# A nanobody against a DUF1330 domain-containing protein

The target was a DUF1330 domain-containing protein from Alphaproteobacteria.

Target sequence: MAAYVIVDSHIKNLEGMQEYIDKVGATLQPHGGQPIIAGTNIEIVEGDWNPNRVVVVQFPSMDAAKAWYNSPAYQEILPIRTANTDDKVILVEGL

Starting nanobody, numbered sequentially rather than by an antibody scheme: EVQLVESGGGLVQAGGSLRLSCVASGINSRLELLAWYRQPPGNERDWVATILGDLTSYADSVKGRFTVSRDNAKNTLYLQMNSLEPEDTATYYCWDFFRDIWGQGTLVTVSS

Backbone model:
């Protein structure tokens, strides 16, 4: 079953994110991660929540998604994202 | 297949201005996160500017001189380069982050 990393992204400092932007793609590739949604064209239909930018990355499995997140390559750049954003991140297994 | 095509490069004297364009060719595509890089002769590719939605960021070496913008109706990314210096000489590339695709590049030469 496919798995999905879903990010509600709140970037505080885009310049600070540049190294992460340069490197994150290479961390995804060995684990089969593919971005399938990335957008700011969001309509709030109902509910009291405030998403800003939604990114969805598809992986071949939950194990692949977890392996990516815990990989040395990703863990090395993760602090750049957490220092420069107020991102909310979840992993969701697909049907 | 989607391709990015840069244009607008050329020879310009120091202190001059130049506007580069980057157009997605092949299909109409939404361009969400785009960046300009440059490769000076004999050197590696350096980051220049990034645009994500309405947010922009710039390398220190170009701040105040370069402006990135876009025209969504034309699927076109722009780089306005003012107060050009000889060290700005490079091949300029645009990059679409989410598709991981690069243009072929456009050469900018700034004469002293």

All structures and binding outcomes described here were computed predictions, not measurements.

## CDR2 and its neighboring loops

The first design changed L to P at both positions 52 and 55 of the binder's CDR2, and was predicted to bind much more weakly. L52 had rested against target L14 and R53, with a backbone hydrogen bond to R53, while L55 had covered target I11 and L14. The variant could not be placed reliably. Proline restricts the backbone and lacks an amide hydrogen, so the pair may have distorted the loop.

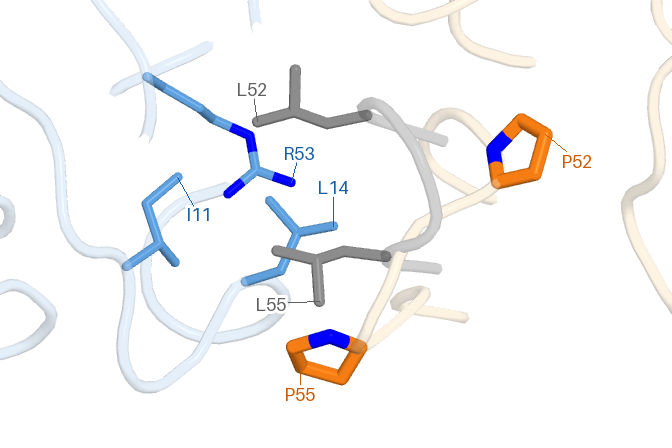
L to P at positions 52 and 55, overlaid on the parent's pose, with old side chains gray, new ones orange and target I11, L14 and R53 blue. Each close-up shows one of several predicted models, with close polar atoms joined by dashes; the text goes by what most predictions agree on, which may be fewer bonds.

Changing S to T at position 57 and F to Q at position 97 gave a poorer predicted binder. S57 had lain against target L14 and E15, and F97, in CDR3, against target I21 and V24. No dependable pose emerged. Polar glutamine may have suited that hydrophobic patch poorly, or branched threonine may have been too bulky.

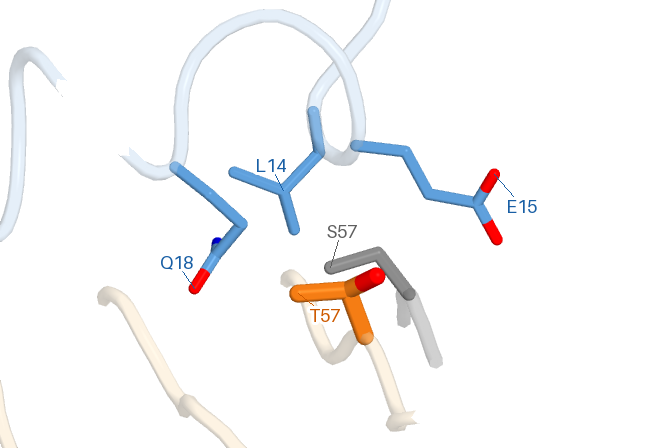
S to T at position 57, beside target L14, E15 and Q18.

R to I at position 30, in CDR1, was predicted to improve binding greatly. The arginine had only grazed target A38 through N41, and isoleucine made no lasting contact. Nearby, however, binder E32 gained a salt bridge to target R53. Removing a positive charge may have freed the glutamate to pair with the target. This design became the parent sequence, the base for further substitutions.

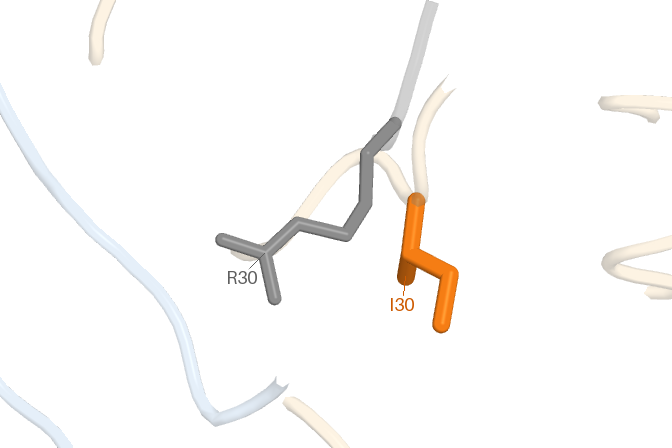
R to I at position 30, with the old binder overlaid on the new pose and no target residue near enough to draw.

T to M at position 56 together with S to P at position 57 was computed to be highly unfavorable. T56 had only brushed target L14, whereas S57 had sat directly against target L14 and E15. The variant had no reliable pose to inspect. Backbone strain from proline was a plausible cause, though methionine could have contributed.

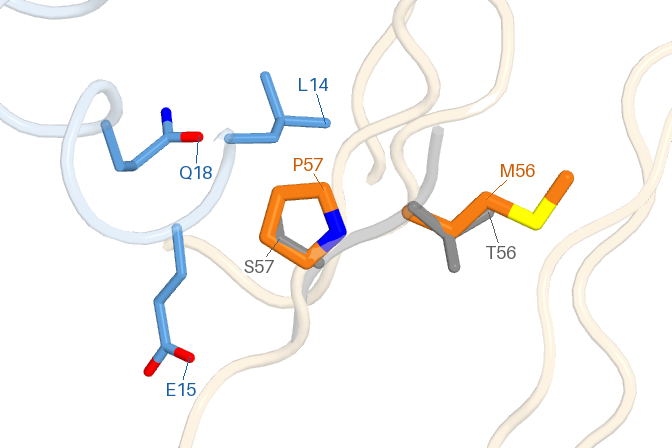
T to M at position 56 and S to P at position 57, overlaid on the parent's pose near target L14, E15 and Q18.

The next design combined T to L at position 50 with T to V at position 56, and was far inferior by the score. T50 had touched target L14 and hydrogen-bonded to target Q18. The binder now adopted a different pose, with L50 against target P35 and A38, and V56 making a backbone hydrogen bond to target Q34. Leucine lacks threonine's hydroxyl, so losing the bond to Q18 may have helped unseat the original arrangement.

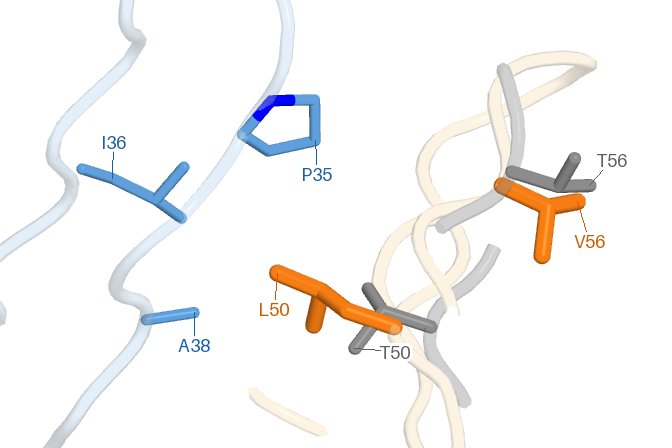
T to L at position 50 and T to V at position 56, with the old binder overlaid on the new pose near target P35, I36 and A38.

## The loops around target A38 and R53

F to W at position 98, in CDR3, was predicted to impair binding severely. Both rings lay against P35, A38 and V55 on the target's strands, so the contacts did not explain the loss. The larger indole may have been hard to accommodate in this parent sequence.

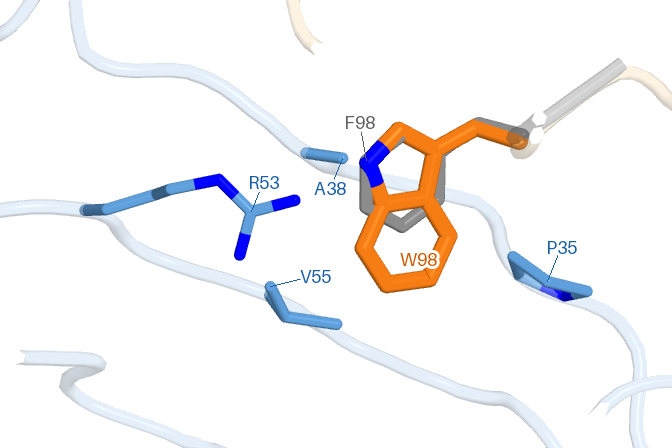
F to W at position 98, among target P35, A38, R53 and V55.

With E to D at position 32 and G to D at position 53, the binder was predicted to bind more tightly. The shorter D32 kept the salt bridge to target R53 and leaned on target A38 instead of G39. Binder position 53 went from skimming target R53 to skimming T40, and binder F98 gained contact with R53. Extra negative charge near that arginine may have helped, although neither substitution was tested alone. Both entered the parent sequence.

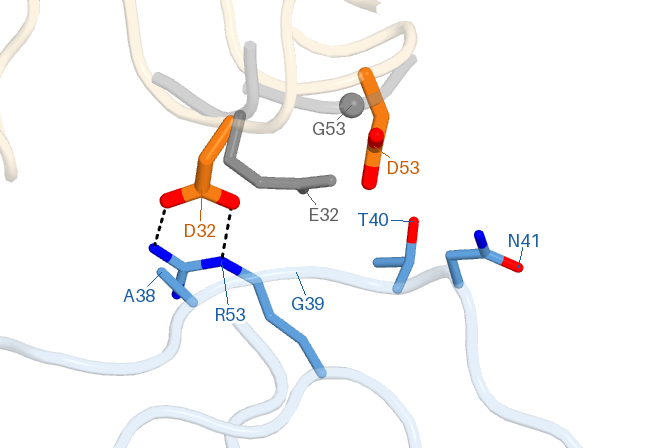
E to D at position 32 and G to D at position 53, near target A38, G39, T40, N41 and R53.

Reverting I to R at position 30 while changing L to I at position 52 was computed to be unfavorable. R30 only just reached target N41, and I52 kept target I11 and L14 but lost R53. Binder D32 lost both target A38 and its salt bridge to R53, which paired with binder D53 instead, and binder L33 lost target I21. As in the starting design, arginine at position 30 coincided with an unpaired acid at position 32, suggesting that it interfered with the bridge.

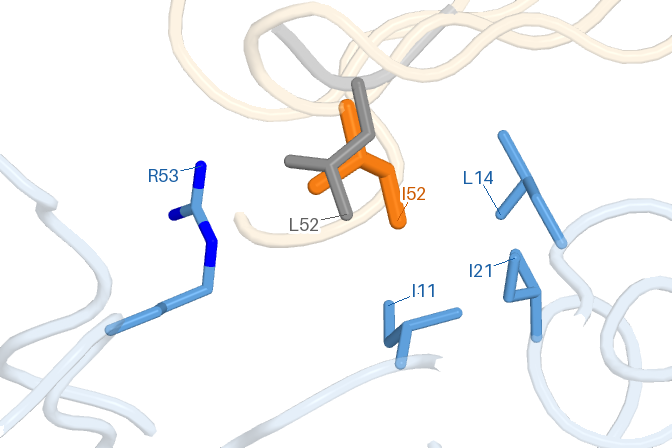
L to I at position 52, with target I11, L14, I21 and R53.

D to P at position 100 produced a much poorer predicted binder. Neither residue held a steady contact with the target, so the cause was presumably indirect. Proline may have reshaped CDR3, which presented the binder's W95, F97 and F98 to the target.

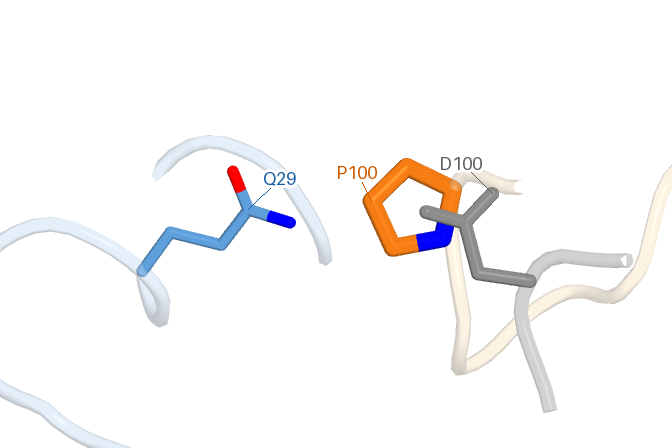
D to P at position 100, shown with target Q29.

## CDR2 along the helix at target L14 and E15

A design carrying T to V at position 56 and Y to L at position 58 was inferior by the score. Position 56 still only brushed target L14, and position 58 lost its faint contact with target E15. Farther away, binder D32 lost target A38 and binder F98 lost target P35 and R53, although binder D53 gained a salt bridge to R53. These peripheral substitutions may have shifted how the whole binder sat.

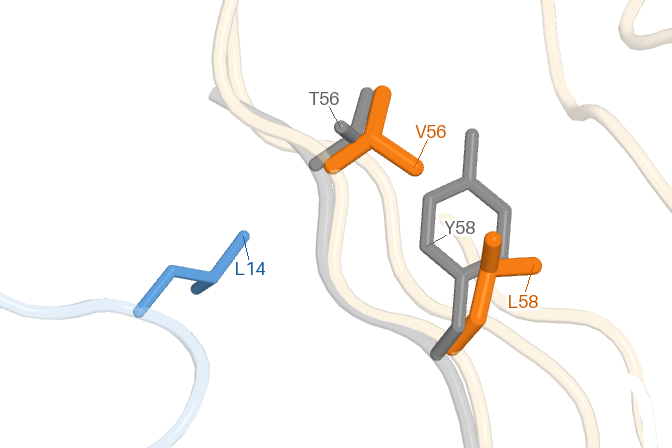
T to V at position 56 and Y to L at position 58, near target L14.

S to Y at position 57 was predicted to make binding much weaker. Serine had fitted against target L14 and E15, whereas the tyrosine variant yielded no trustworthy pose. There was probably too little room beside the helix for such a large ring.

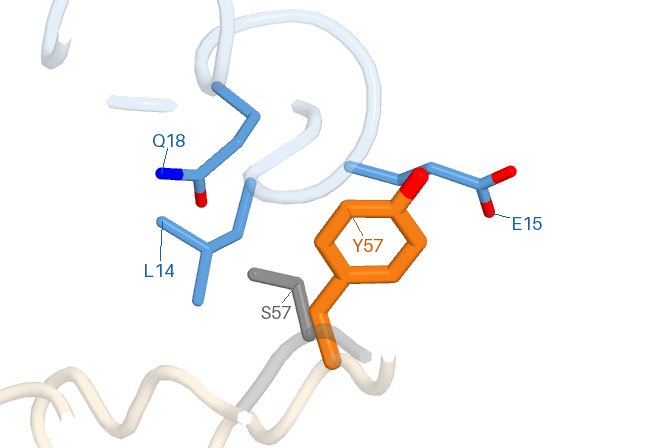
S to Y at position 57, facing target L14, E15 and Q18.

S to H at position 57 was computed to be unfavorable. Histidine kept target L14 and E15 and also reached Q18. However, target E15 lost its salt bridge to binder K63, along with its like-charge approach to binder D60. Binder D32 lost target A38, while binder D53 paired with target R53. The ring may have nudged the framework away from the helix, at a cost that the added contacts did not repay.

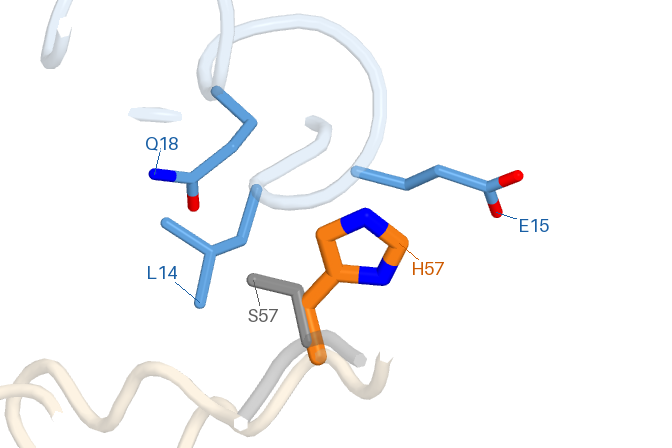
S to H at position 57, facing target L14, E15 and Q18.

## The surface from target I11 to the strands

Substituting D to N at position 32 and L to V at position 55 was predicted to impair binding greatly. Neutral N32 hydrogen-bonded to the backbone of target A38 but gave up the salt bridge to target R53, which passed to binder D53. The binder's shorter V55 kept target L14 but not I11, and binder F98 lost target P35 and R53. Either the missing charge or the reduced hydrophobic reach could have been responsible.

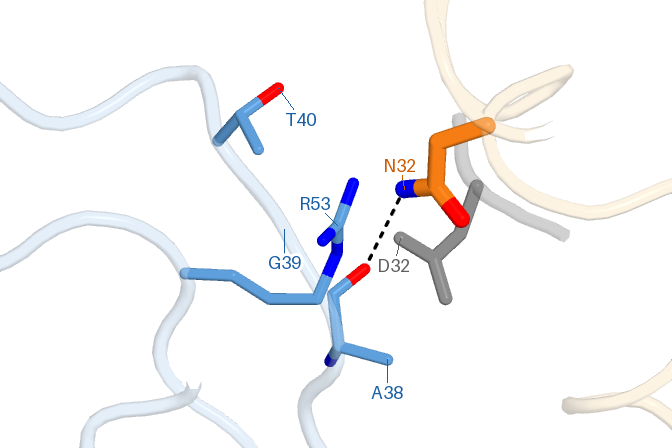
D to N at position 32, with target A38, G39, T40 and R53.

I to N at position 51 with L to A at position 52 gave a better predicted binder. Position 51 only grazed target L14 before and after, and A52 kept L14 while giving up target I11 and R53. Binder D32 moved from target A38 to G39, retaining its salt bridge, and binder F98 lost target P35 and R53. These changes did not explain the gain, though a smaller residue may have let CDR2 settle more comfortably. Both substitutions joined the parent sequence.

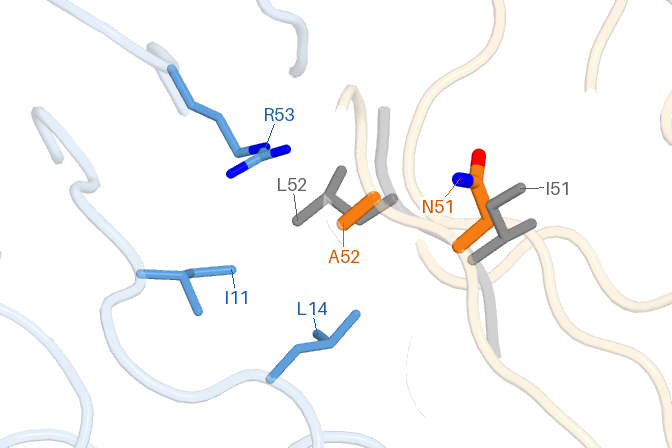
I to N at position 51 and L to A at position 52, near target I11, L14 and R53.

The design with D to E at position 32 and L to N at position 33 was far inferior by the score. D32 had touched target G39 and formed a salt bridge with R53. E32 instead lay against and hydrogen-bonded to target T40, with only a backbone hydrogen bond to R53. L33 had skimmed target I21, whereas N33 hydrogen-bonded to R53. Binder D53 gained a hydrogen bond to target N52, but binder F97 lost target V24. Glutamate had formed the salt bridge earlier, so its length alone was an unlikely explanation; N33 may have competed for the arginine.

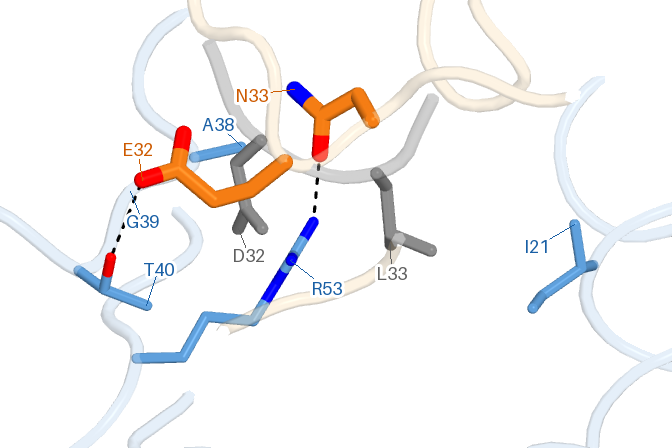
D to E at position 32 and L to N at position 33, with target I21, A38, G39, T40 and R53.

F to W at position 98, now made in the newer parent sequence, left predicted binding essentially unchanged. Tryptophan kept phenylalanine's contacts with target A38 and V55 and added P35. The contrast with its earlier large penalty suggested that tolerance for the bigger ring depended on the surrounding loops. The parent sequence kept F98.

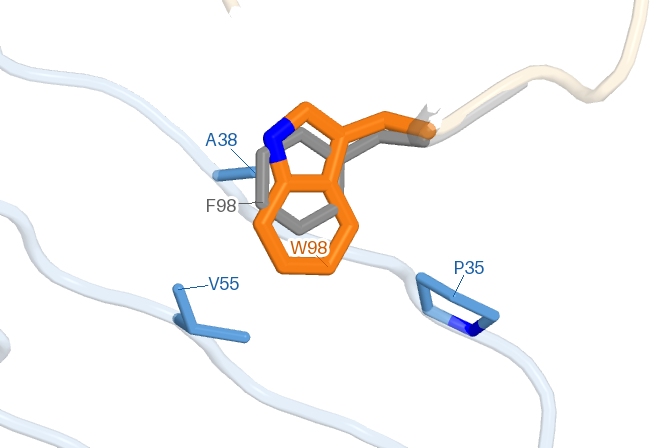
F to W at position 98, against target P35, A38 and V55.

## The interface as a whole

The best design carried R to I at position 30, E to D at position 32, I to N at position 51, L to A at position 52 and G to D at position 53. It was predicted to bind far more tightly than the starting nanobody, with a confidently modelled interface.

Final sequence: EVQLVESGGGLVQAGGSLRLSCVASGINSILDLLAWYRQPPGNERDWVATNADDLTSYADSVKGRFTVSRDNAKNTLYLQMNSLEPEDTATYYCWDFFRDIWGQGTLVTVSS

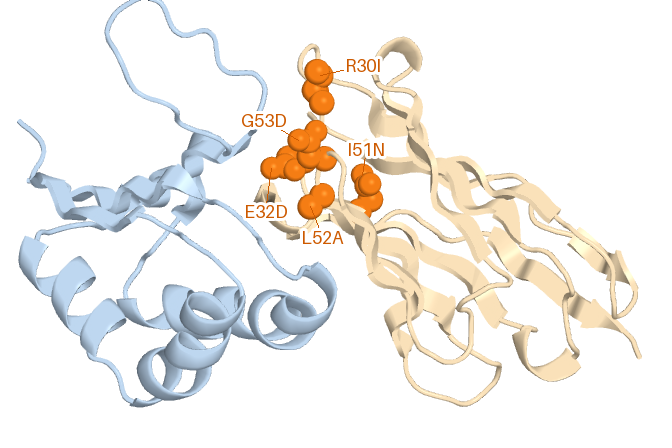
The final complex, with the target pale blue, the binder pale orange and side chains that differ from the start as orange spheres.

Near target R53, the predictions favored an acid at binder position 32, with isoleucine rather than arginine at position 30. Aspartates at positions 32 and 53 were favored as a pair, but designs in which binder D53 itself formed the salt bridge all fared worse.

Along the target's helix, the favored designs kept hydrogen bonds from binder Y37, W47 and T50 to target Q18, and from Y37 to target D22. They also kept a small serine at position 57 and the salt bridge from binder K63 to target E15. Hydrophobic cover came from binder L55 on target I11 and L14, W95 on target I21, F97 on target I21 and V24, and F98 on target A38 and V55. Several of these residues were never varied, so their importance was inferred from contacts alone. Alanine sufficed at position 52 when accompanied by N51.

The predictions disfavored bulky rings at position 57 and every design that put proline into CDR2 or CDR3, and tryptophan offered no advantage at position 98. Designs that removed the hydroxyl at position 50, the charge at position 32, the leucine at position 33 or 55, or the ring at position 97 also fell behind, although each carried a second substitution that may have shared the blame.